# Editing a nanobody against a bacterial SnoaL-like domain-containing protein

The target, a SnoaL-like domain-containing protein: MLKQLTQDYIKAFGTKDINAISNMLCTDFTLCDPEIKKNAVNGIQGKEACLKAMQGIFDGCKALNFKARNIFVCENTTLIEFSLQIDSVLLEGVDIIEWEKSNETFLMKELRAYLDMPKG

The starting binder, a 120-residue nanobody: QLQLQESGPGLVKPSETLSLTCTVSGGSVSGYWTYWGWIRQPPGKGLEWIGHIDELGNTKYNPSLENRVTISVDTSKNQFSLKLSSVTAADTAVYYCARGFKGYSRYDHRGQGTLVTVSS

Computed backbone of the complex, before any changes:
């Protein structure tokens, strides 16, 4: 179930389908940039703020292509080894998604993104 | 499409504060994984990086300017700004605002630039 839900998220993001994404998120969903520093802000808090942040990427590009090399599932956690093409920019990294059971399905509770470092 | 437009006074007196605003359209300053930056090009010289602010409000500045630079964001107006205090003639330059992504070493969009002259 969680592998398919993770594939659904990849498709929704890659097609800029903000309504589909909205239906997948917990109300208190968070987007985290875990470039963890003691004094760093932990991320974007709340479903509406996170959707606005995603819409910001969608609005700011013509071409968007989100691909998974691998998807791993462990308990209520999924991991996407991804590439994300935003026009001429290629981002690569790992997304870790924590899922929360909600009735007979799961909703995304937290996404932690680990981006590959820029070349020096 | 994403567009960035610099605005502000083209003439600033020595010792005063240079203040510029970048208006973002076709995208959002709150976009996930984004940097919003300022660069400048003095007459006859190369580009100099001033600094940037990310979607969480974290700033990073060029060490040679950091004592005089403040970059801020106004999400309600979809704008970000530069303040450079105590200007001298050496601060005369074309100033550009720009968008980049975390995990990528270059800006992928920049404005057309605005000339700021520091003169008595």
């Amino acid at each position: 179930m969680l592998k398919q839900l993770t594939q659904d998220y990849i498709k929704a993001f890659g097609t800029k389908d903000i309504n589909a994404i909205s239906n997948m998120l917990c109300t208190d969903f968070t987007l985290c940039d875990p470039e963890i520093k003691k004094n760093a802000v932990n991320g974007i808090q709340g479903k509406e703020a996170c959707l606005k942040a995603m819409q910001g990427i969608f609005d700011g590009c013509k071409a968007l292509n989100f691909k998974a090399r691998n998807i791993f599932v462990c308990e209520n956690t999924t991991l996407i080894e991804f590439s994300l093409q935003i026009d001429s920019v290629l981002l690569e990294g790992v997304d870790i998604i924590e899922w929360e059971k909600s009735n007979e399905t799961f909703l995304m509770k937290e996404l932690r993104a680990y981006l590959d470092m820029p070349k020096g | 499409q994403l567009q960035l437009q610099e605005s502000g006074p083209g003439l600033v007196k020595p010792s005063e504060t240079l203040s510029l605003t970048c208006t973002v359209s076709g995208g959002s300053v709150s976009g996930y994984w984004t940097y919003w930056g300022w660069i400048r090009q003095p007459p006859g010289k190369g580009l100099e990086w001033i600094g940037h602010i990310d979607e969480l409000g974290n700033t990073k500045y060029n060490p040679s300017l950091e004592n005089r630079v403040t970059i801020s964001v106004d999400t309600s107006k979809n704008q970000f700004s530069l303040k450079l205090s105590s200007v001298t003639a050496a601060d005369t330059a074309v100033y550009y605002c720009a968008r980049g992504f975390k995990g990528y070493s270059r800006y992928d969009h920049r404005g057309q630039g605005t000339l700021v002259t520091v003169s008595s």

The site on the target combines a helical stretch around Ala53, Gly56 and Ile57, hydrophobic strand residues such as Leu31, Val89 and Leu91, and loops carrying Asp33 and Ile44. The nanobody meets it with its binding loops, CDR1, CDR2 and CDR3. Numbering runs sequentially along each chain and follows no antibody scheme.

All structures and outcomes here are computed predictions, untested by experiment. Each trial edits the current lead, meaning the best binder so far.

## Trial 1

Does Phe101Glu sacrifice predicted binding strength? Yes, by a wide margin. In CDR3, Phe101 rests against target Ile86, Val89 and Leu91, whereas the variant cannot be placed reliably. A charged carboxylate probably suits this hydrophobic patch poorly.

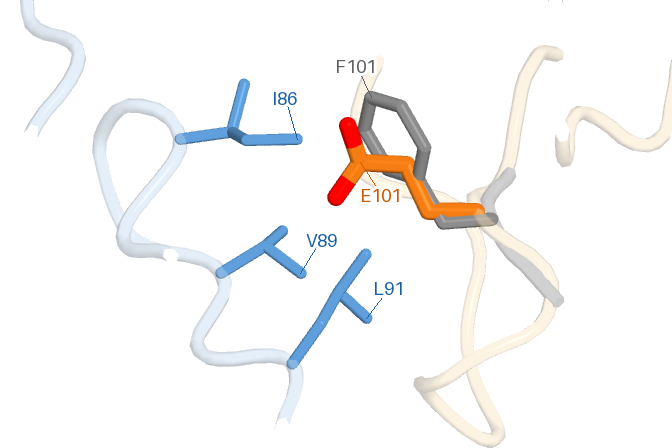
Phe101Glu overlaid on the earlier pose near target Ile86, Val89 and Leu91, with the old side chain gray, the new one orange and target residues blue. Dashes in these pictures mark polar contacts in a single prediction; some don't hold up in repeat predictions, and the text doesn't count them.

## Trial 2

Do Ser30Arg and Arg99Glu compromise recognition of the target? Yes, predicted recognition suffers badly. CDR1's Ser30 only grazes target Ala53, while CDR3's Arg99 hydrogen-bonds to the backbone of target Gly60. The variant has no dependable pose. Glutamate cannot ordinarily donate that bond, but either edit could be responsible.

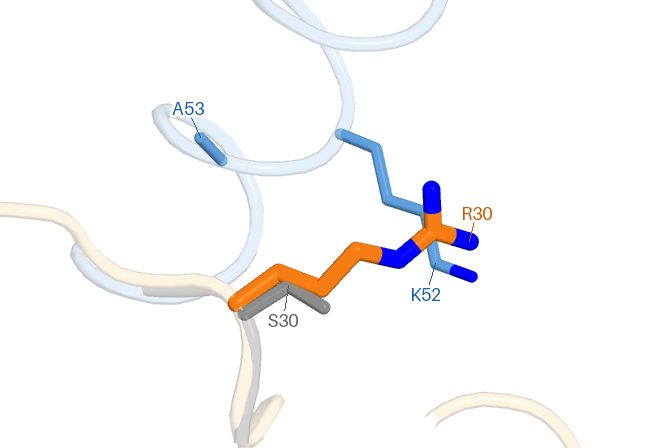
Ser30Arg overlaid on the earlier pose, beside target Lys52 and Ala53.

## Trial 3

Does the Gly27Val variant gain or lose modelled affinity? It loses a great deal. Gly27 in CDR1 skims target Asp59 and Gly60, and with valine the binder's placement becomes uncertain. Such light contacts explain little, so the loop may need glycine's backbone freedom.

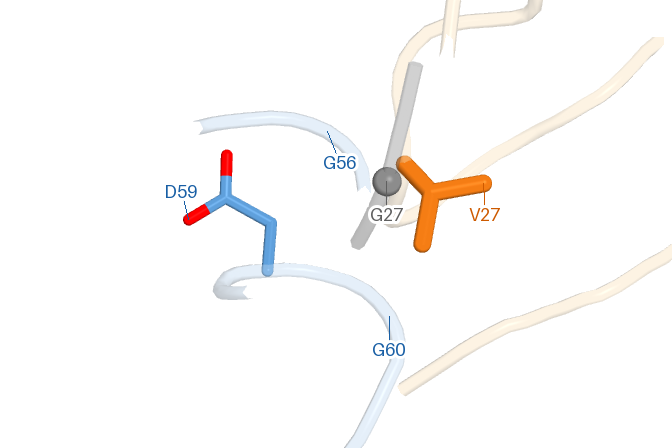
Gly27Val with target Gly56, Asp59 and Gly60.

## Trial 4

Do Ser30Pro and Tyr104Leu favour or disfavour binding? They are predicted to disfavour it strongly. CDR3's Tyr104 lies against target Val89, and no convincing complex emerges after the edits. Proline may constrain CDR1, or leucine may replace the ring poorly; the effects cannot be separated.

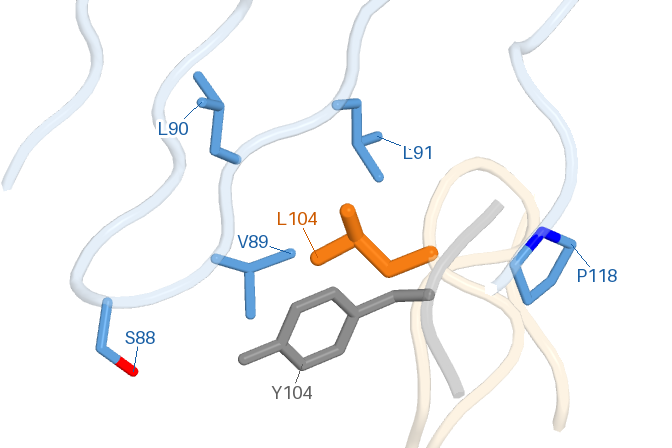
Tyr104Leu overlaid on the earlier pose, near target Val89, Leu91 and Pro118.

## Trial 5

Do Phe101Tyr and Tyr104Ser sacrifice computed binding strength? No, it is roughly preserved, and the current lead stays. Tyr101 keeps the ring contacts with target Ile86, Val89 and Leu91. The small Ser104 merely brushes the target, and binder Trp33 loses contact with target Leu91. In this pairing, a large side chain at 104 appears dispensable.

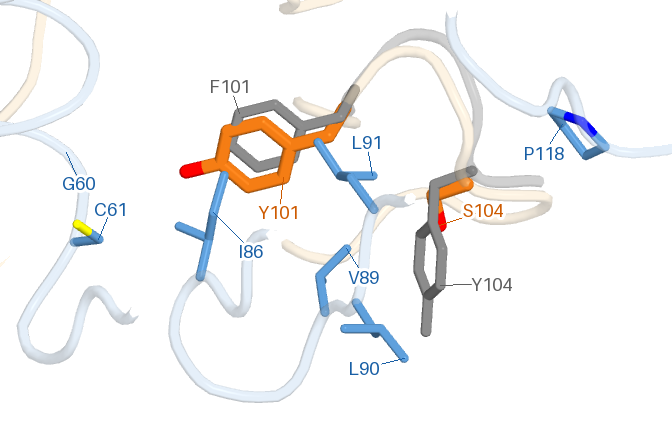
Phe101Tyr and Tyr104Ser with target Ile86, Val89, Leu91 and Pro118.

## Trial 6

Do Ser30Val and Gly31Tyr compromise recognition? Yes, severely in the prediction. Both original CDR1 residues lightly touch the target helix, Gly31 at target Ala53, Gly56 and Ile57. The variant finds no reliable pose. Crowding is plausible, though neither edit is isolated.

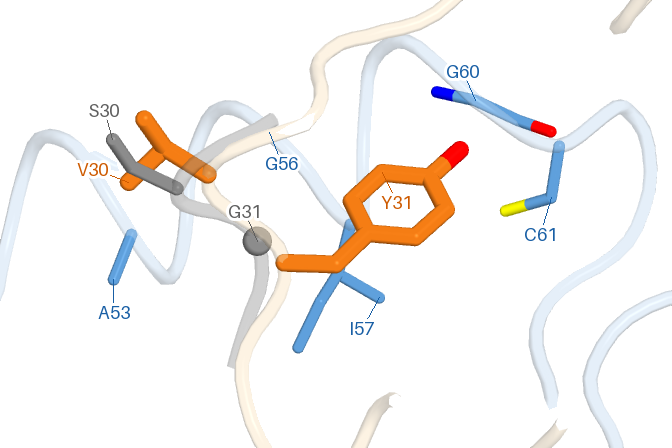
Ser30Val and Gly31Tyr with target Ala53, Gly56 and Ile57.

## Trial 7

Does Tyr104Phe gain or lose predicted affinity? It loses affinity, so the starting design remains the current lead. Tyr104 contacts target Val89, and removing its hydroxyl leaves the pose uncertain. With serine tolerated in trial 5, a polar group may help here, although no hydrogen bond to the target accounts for it.

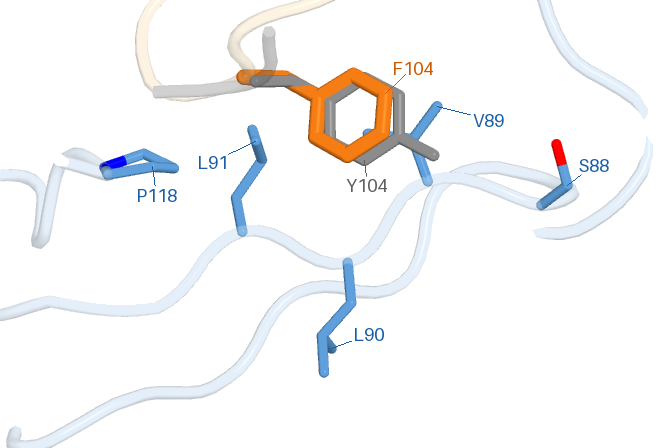
Tyr104Phe with target Val89, Leu91 and Pro118.

## Trial 8

Does Tyr32Trp favour or disfavour binding? It favours predicted binding and is carried forward. In CDR1, Tyr32 contacts target Leu31, Ala53 and Ile57, with a backbone-to-backbone hydrogen bond to Ala53. Tryptophan keeps all of these and also reaches target Phe13, Met54 and Leu111. Its larger ring probably fills this hydrophobic pocket more completely.

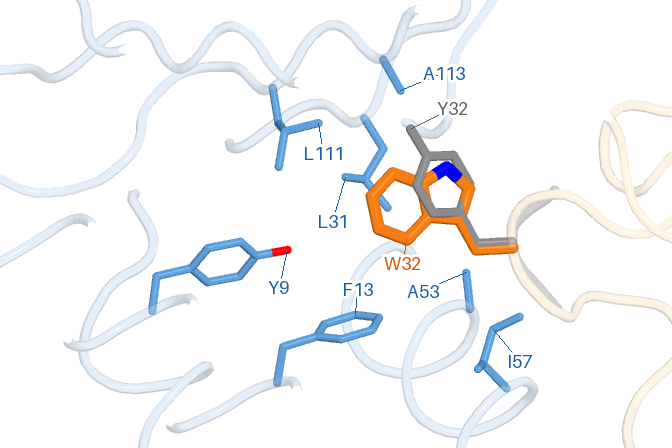
Tyr32Trp with target Phe13, Leu31, Ala53, Ile57 and Leu111.

## Trial 9

Does Trp33Leu sacrifice modelled binding strength? No, it improves, and the edit joins the current lead. CDR1's Trp33 contacts target Phe82, Leu84, Leu91, Ala113 and Leu115, while leucine rests only on target Ile57.

Elsewhere, binder Tyr35 gains a hydrogen bond to target Glu35, and binder Lys102 settles against target Asp33. Binder Glu55 also approaches the like-charged Asp33, and binder Gln1 leaves target Lys62. The smaller residue may let the interface reseat around Trp32, so one side chain's contacts can be a poor guide to the outcome.

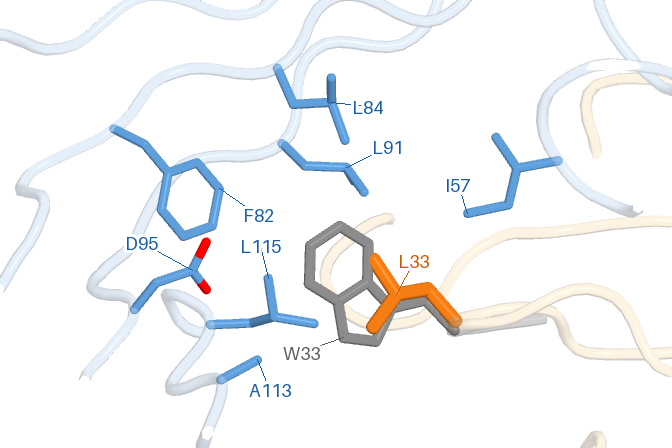
Trp33Leu with target Ile57, Phe82, Leu84, Leu91 and Leu115.

## Trial 10

Does Leu56Thr compromise recognition? No, predicted recognition is about the same, and the edit is not kept. CDR2's Leu56 lies against target Gly43 and Ile44, which threonine only grazes. Binder Asn58 gains a hydrogen bond to target Asn42 and binder Leu33 meets target Asp33, perhaps offsetting the loss.

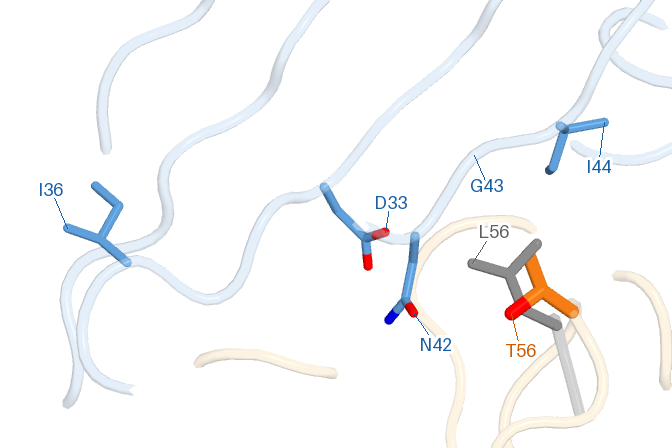
Leu56Thr with target Asn42, Gly43 and Ile44.

## Trial 11

Does Gly31Phe gain or lose computed affinity? It loses affinity. The ring presses on target Gly56 and Gly60, where glycine had hardly engaged the helix, but binder Arg99 loses its hydrogen bond to Gly60. The added bulk seems to displace a more useful interaction.

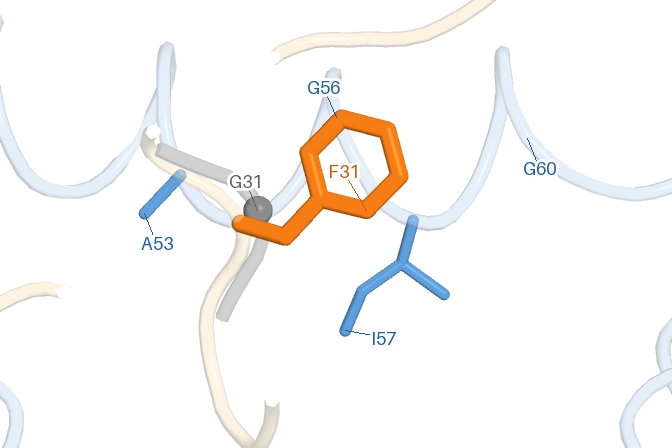
Gly31Phe with target Ala53, Gly56, Ile57 and Gly60.

## Trial 12

Do Gly31Leu and Arg106Ser favour or disfavour binding? They strongly disfavour it in the model. Leu31 sits against target Gly56 and Ile57, and binder Ser105 reaches target Pro118, but binder Trp32 loses its backbone bond to target Ala53 and its contact with target Leu111. Moving binder Glu55 away from target Asp33 does not compensate. CDR3 position 106 has no steady target contact either way, so crowding at 31 is a plausible but unisolated cause.

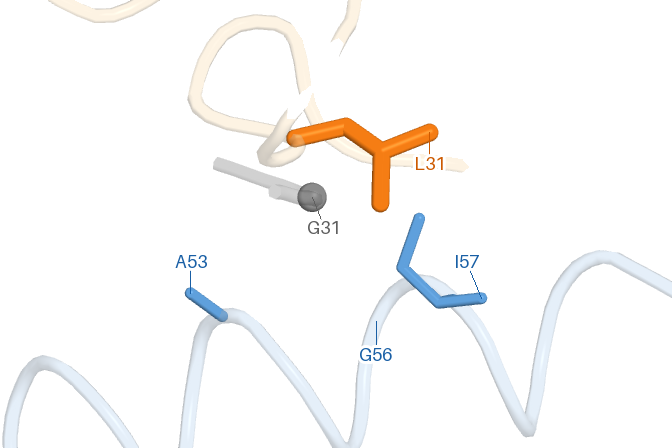
Gly31Leu with target Ala53, Gly56 and Ile57.

## Trial 13

Do Lys102Phe and Tyr104Ile sacrifice predicted binding strength? Yes, it falls. CDR3 position 102 trades a salt bridge with target Asp33 for packing against target Ile36, while Ile104 still meets target Val89. Binder Tyr35 loses its bond to target Glu35.

Binder Trp32 gains a hydrogen bond to target Asp33, and binder Glu55 a salt bridge with target Lys37, but these do not suffice. The missing lysine charge may matter, though the edit at 104 could also contribute.

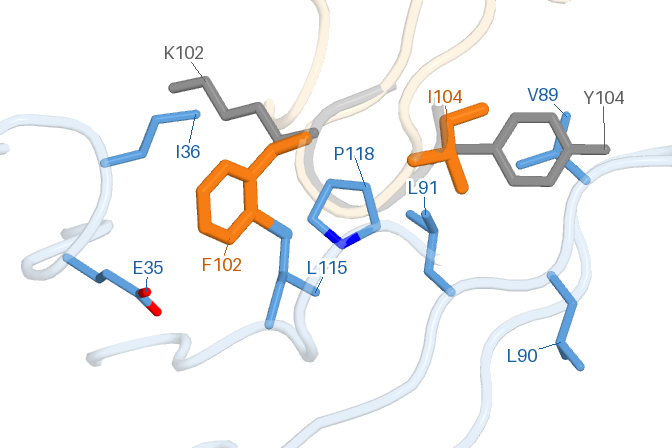
Lys102Phe and Tyr104Ile with target Glu35, Ile36 and Val89.

## Trial 14

Does Phe101Tyr alone compromise recognition? No, modelled recognition is essentially unaffected, and the current lead keeps phenylalanine. Either ring covers target Ile86, Val89 and Leu91, and the variant adds a contact between binder Ser105 and target Pro118. The patch apparently accepts a hydroxyl when the aromatic ring remains.

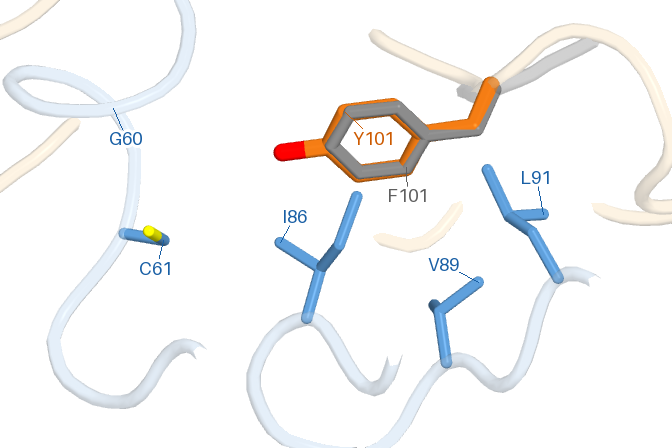
Phe101Tyr with target Ile86, Val89 and Leu91.

## Trial 15

Does the variant with Gly31Ala and Glu55Leu gain or lose predicted affinity? It gains affinity and becomes the current lead. Alanine sets a methyl group against target Gly56. In CDR2, Leu55 meets target Ile44 and replaces a negative charge close to target Asp33. Snugger packing and relief of repulsion could both help, and neither edit can take sole credit.

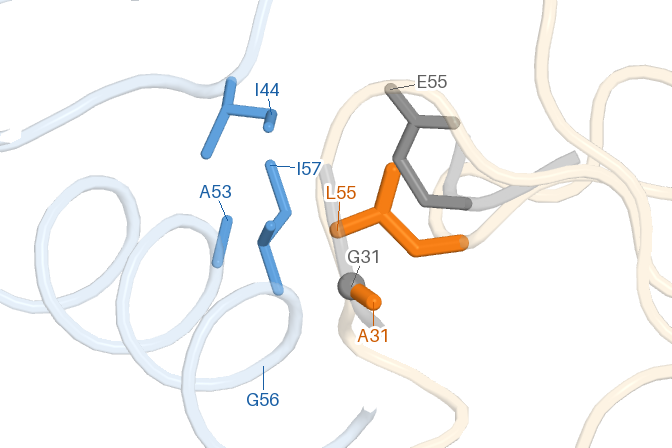
Gly31Ala and Glu55Leu with target Ile44, Ala53 and Gly56.

## Trial 16

Do Ser30Thr and Gly103Leu favour or disfavour binding? They are expected to disfavour it. Ser30 now rests on target Lys52, a contact that threonine loosens. CDR3's Gly103 only skims the surface, whereas leucine engages target Pro34, Leu115 and Met117. The looser contact or glycine's lost flexibility may outweigh this packing, but the contacts do not settle it.

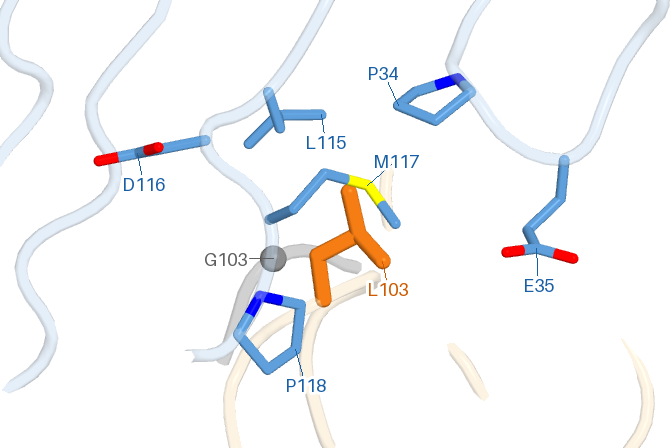
Gly103Leu with target Pro34, Leu115 and Met117.

## Trial 17

Does Gly103Tyr sacrifice computed binding strength? No, it holds about level, and glycine stays. Tyrosine hydrogen-bonds to target Asp33, including its backbone, and lies against that residue and target Glu35, Leu115 and Met117. Meanwhile, binder Trp32 loses target Phe13, Met54 and Leu111. Gains in one loop appear to cancel losses in another.

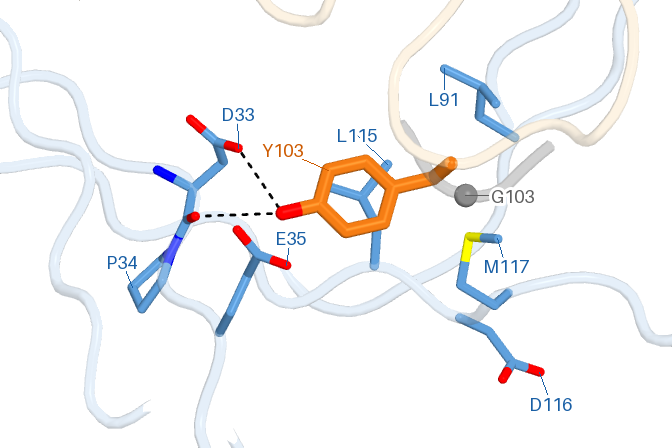
Gly103Tyr with target Asp33, Glu35, Leu115 and Met117.

## Trial 18

Does Ala31Leu compromise recognition? Yes, predicted recognition drops sharply. Leucine reaches target Ile57 as well as Gly56, and binder Ser105 meets target Pro118. However, the hydrogen bonds from binder Trp32 to target Ala53 and from binder Arg99 to target Gly60 both disappear. This single edit supports the inference that bulk at 31 props the binder away from the helix.

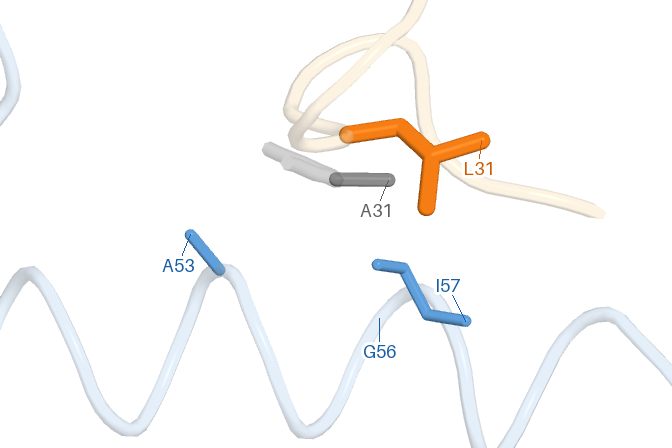
Ala31Leu with target Ala53, Gly56 and Ile57.

## Trial 19

Does the variant with Trp32Leu and Arg99Leu gain or lose modelled affinity? It loses heavily, with no trustworthy pose. Leucine offers less surface than Trp32 to the pocket around target Phe13, Leu31 and Met54, and its side chain cannot replace Arg99's hydrogen bond to target Gly60. Either loss, or both, could explain the result.

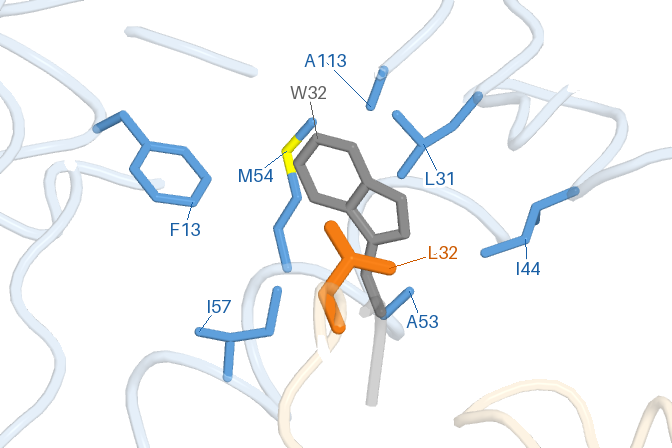
Trp32Leu with target Phe13, Leu31, Ala53, Met54 and Ile57.

## The best design and what the target wants

The best design comes from trial 15. It carries Gly31Ala, Tyr32Trp, Trp33Leu and Glu55Leu, ranks far above the start, and has a confidently predicted interface.

Its sequence: QLQLQESGPGLVKPSETLSLTCTVSGGSVSAWLTYWGWIRQPPGKGLEWIGHIDLLGNTKYNPSLENRVTISVDTSKNQFSLKLSSVTAADTAVYYCARGFKGYSRYDHRGQGTLVTVSS

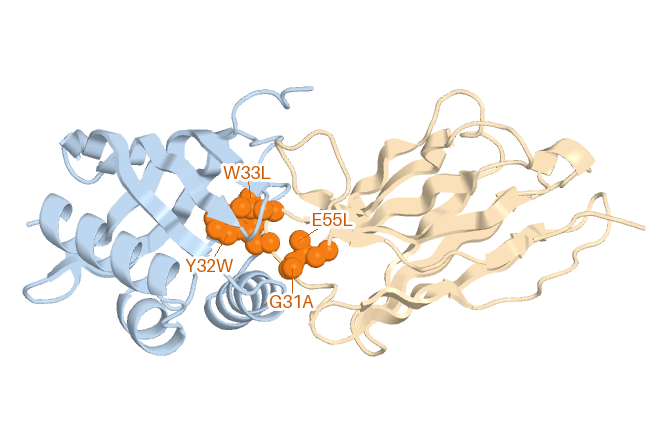
The whole final complex, with the target pale blue, the binder pale orange and side chains that differ from the start as orange spheres.

The predictions favour two aromatic anchors on the binder: tryptophan at 32, in the pocket beside the target helix, and phenylalanine or tyrosine at 101, over target Ile86, Val89 and Leu91. They prefer leucine to tryptophan at 33, and favour alanine at 31 together with leucine at 55. The best design also keeps binder Arg99 bonded to target Gly60 and binder Lys102 paired with target Asp33, although neither is tested alone.

The predictions argue against bulk at binder position 31, glutamate at 101, valine for Gly27 and phenylalanine for Tyr104. Extra contacts at 103 bring no net gain in these variants. Above all, they favour packing that leaves Trp32 seated and the hydrogen bonds to the target helix intact.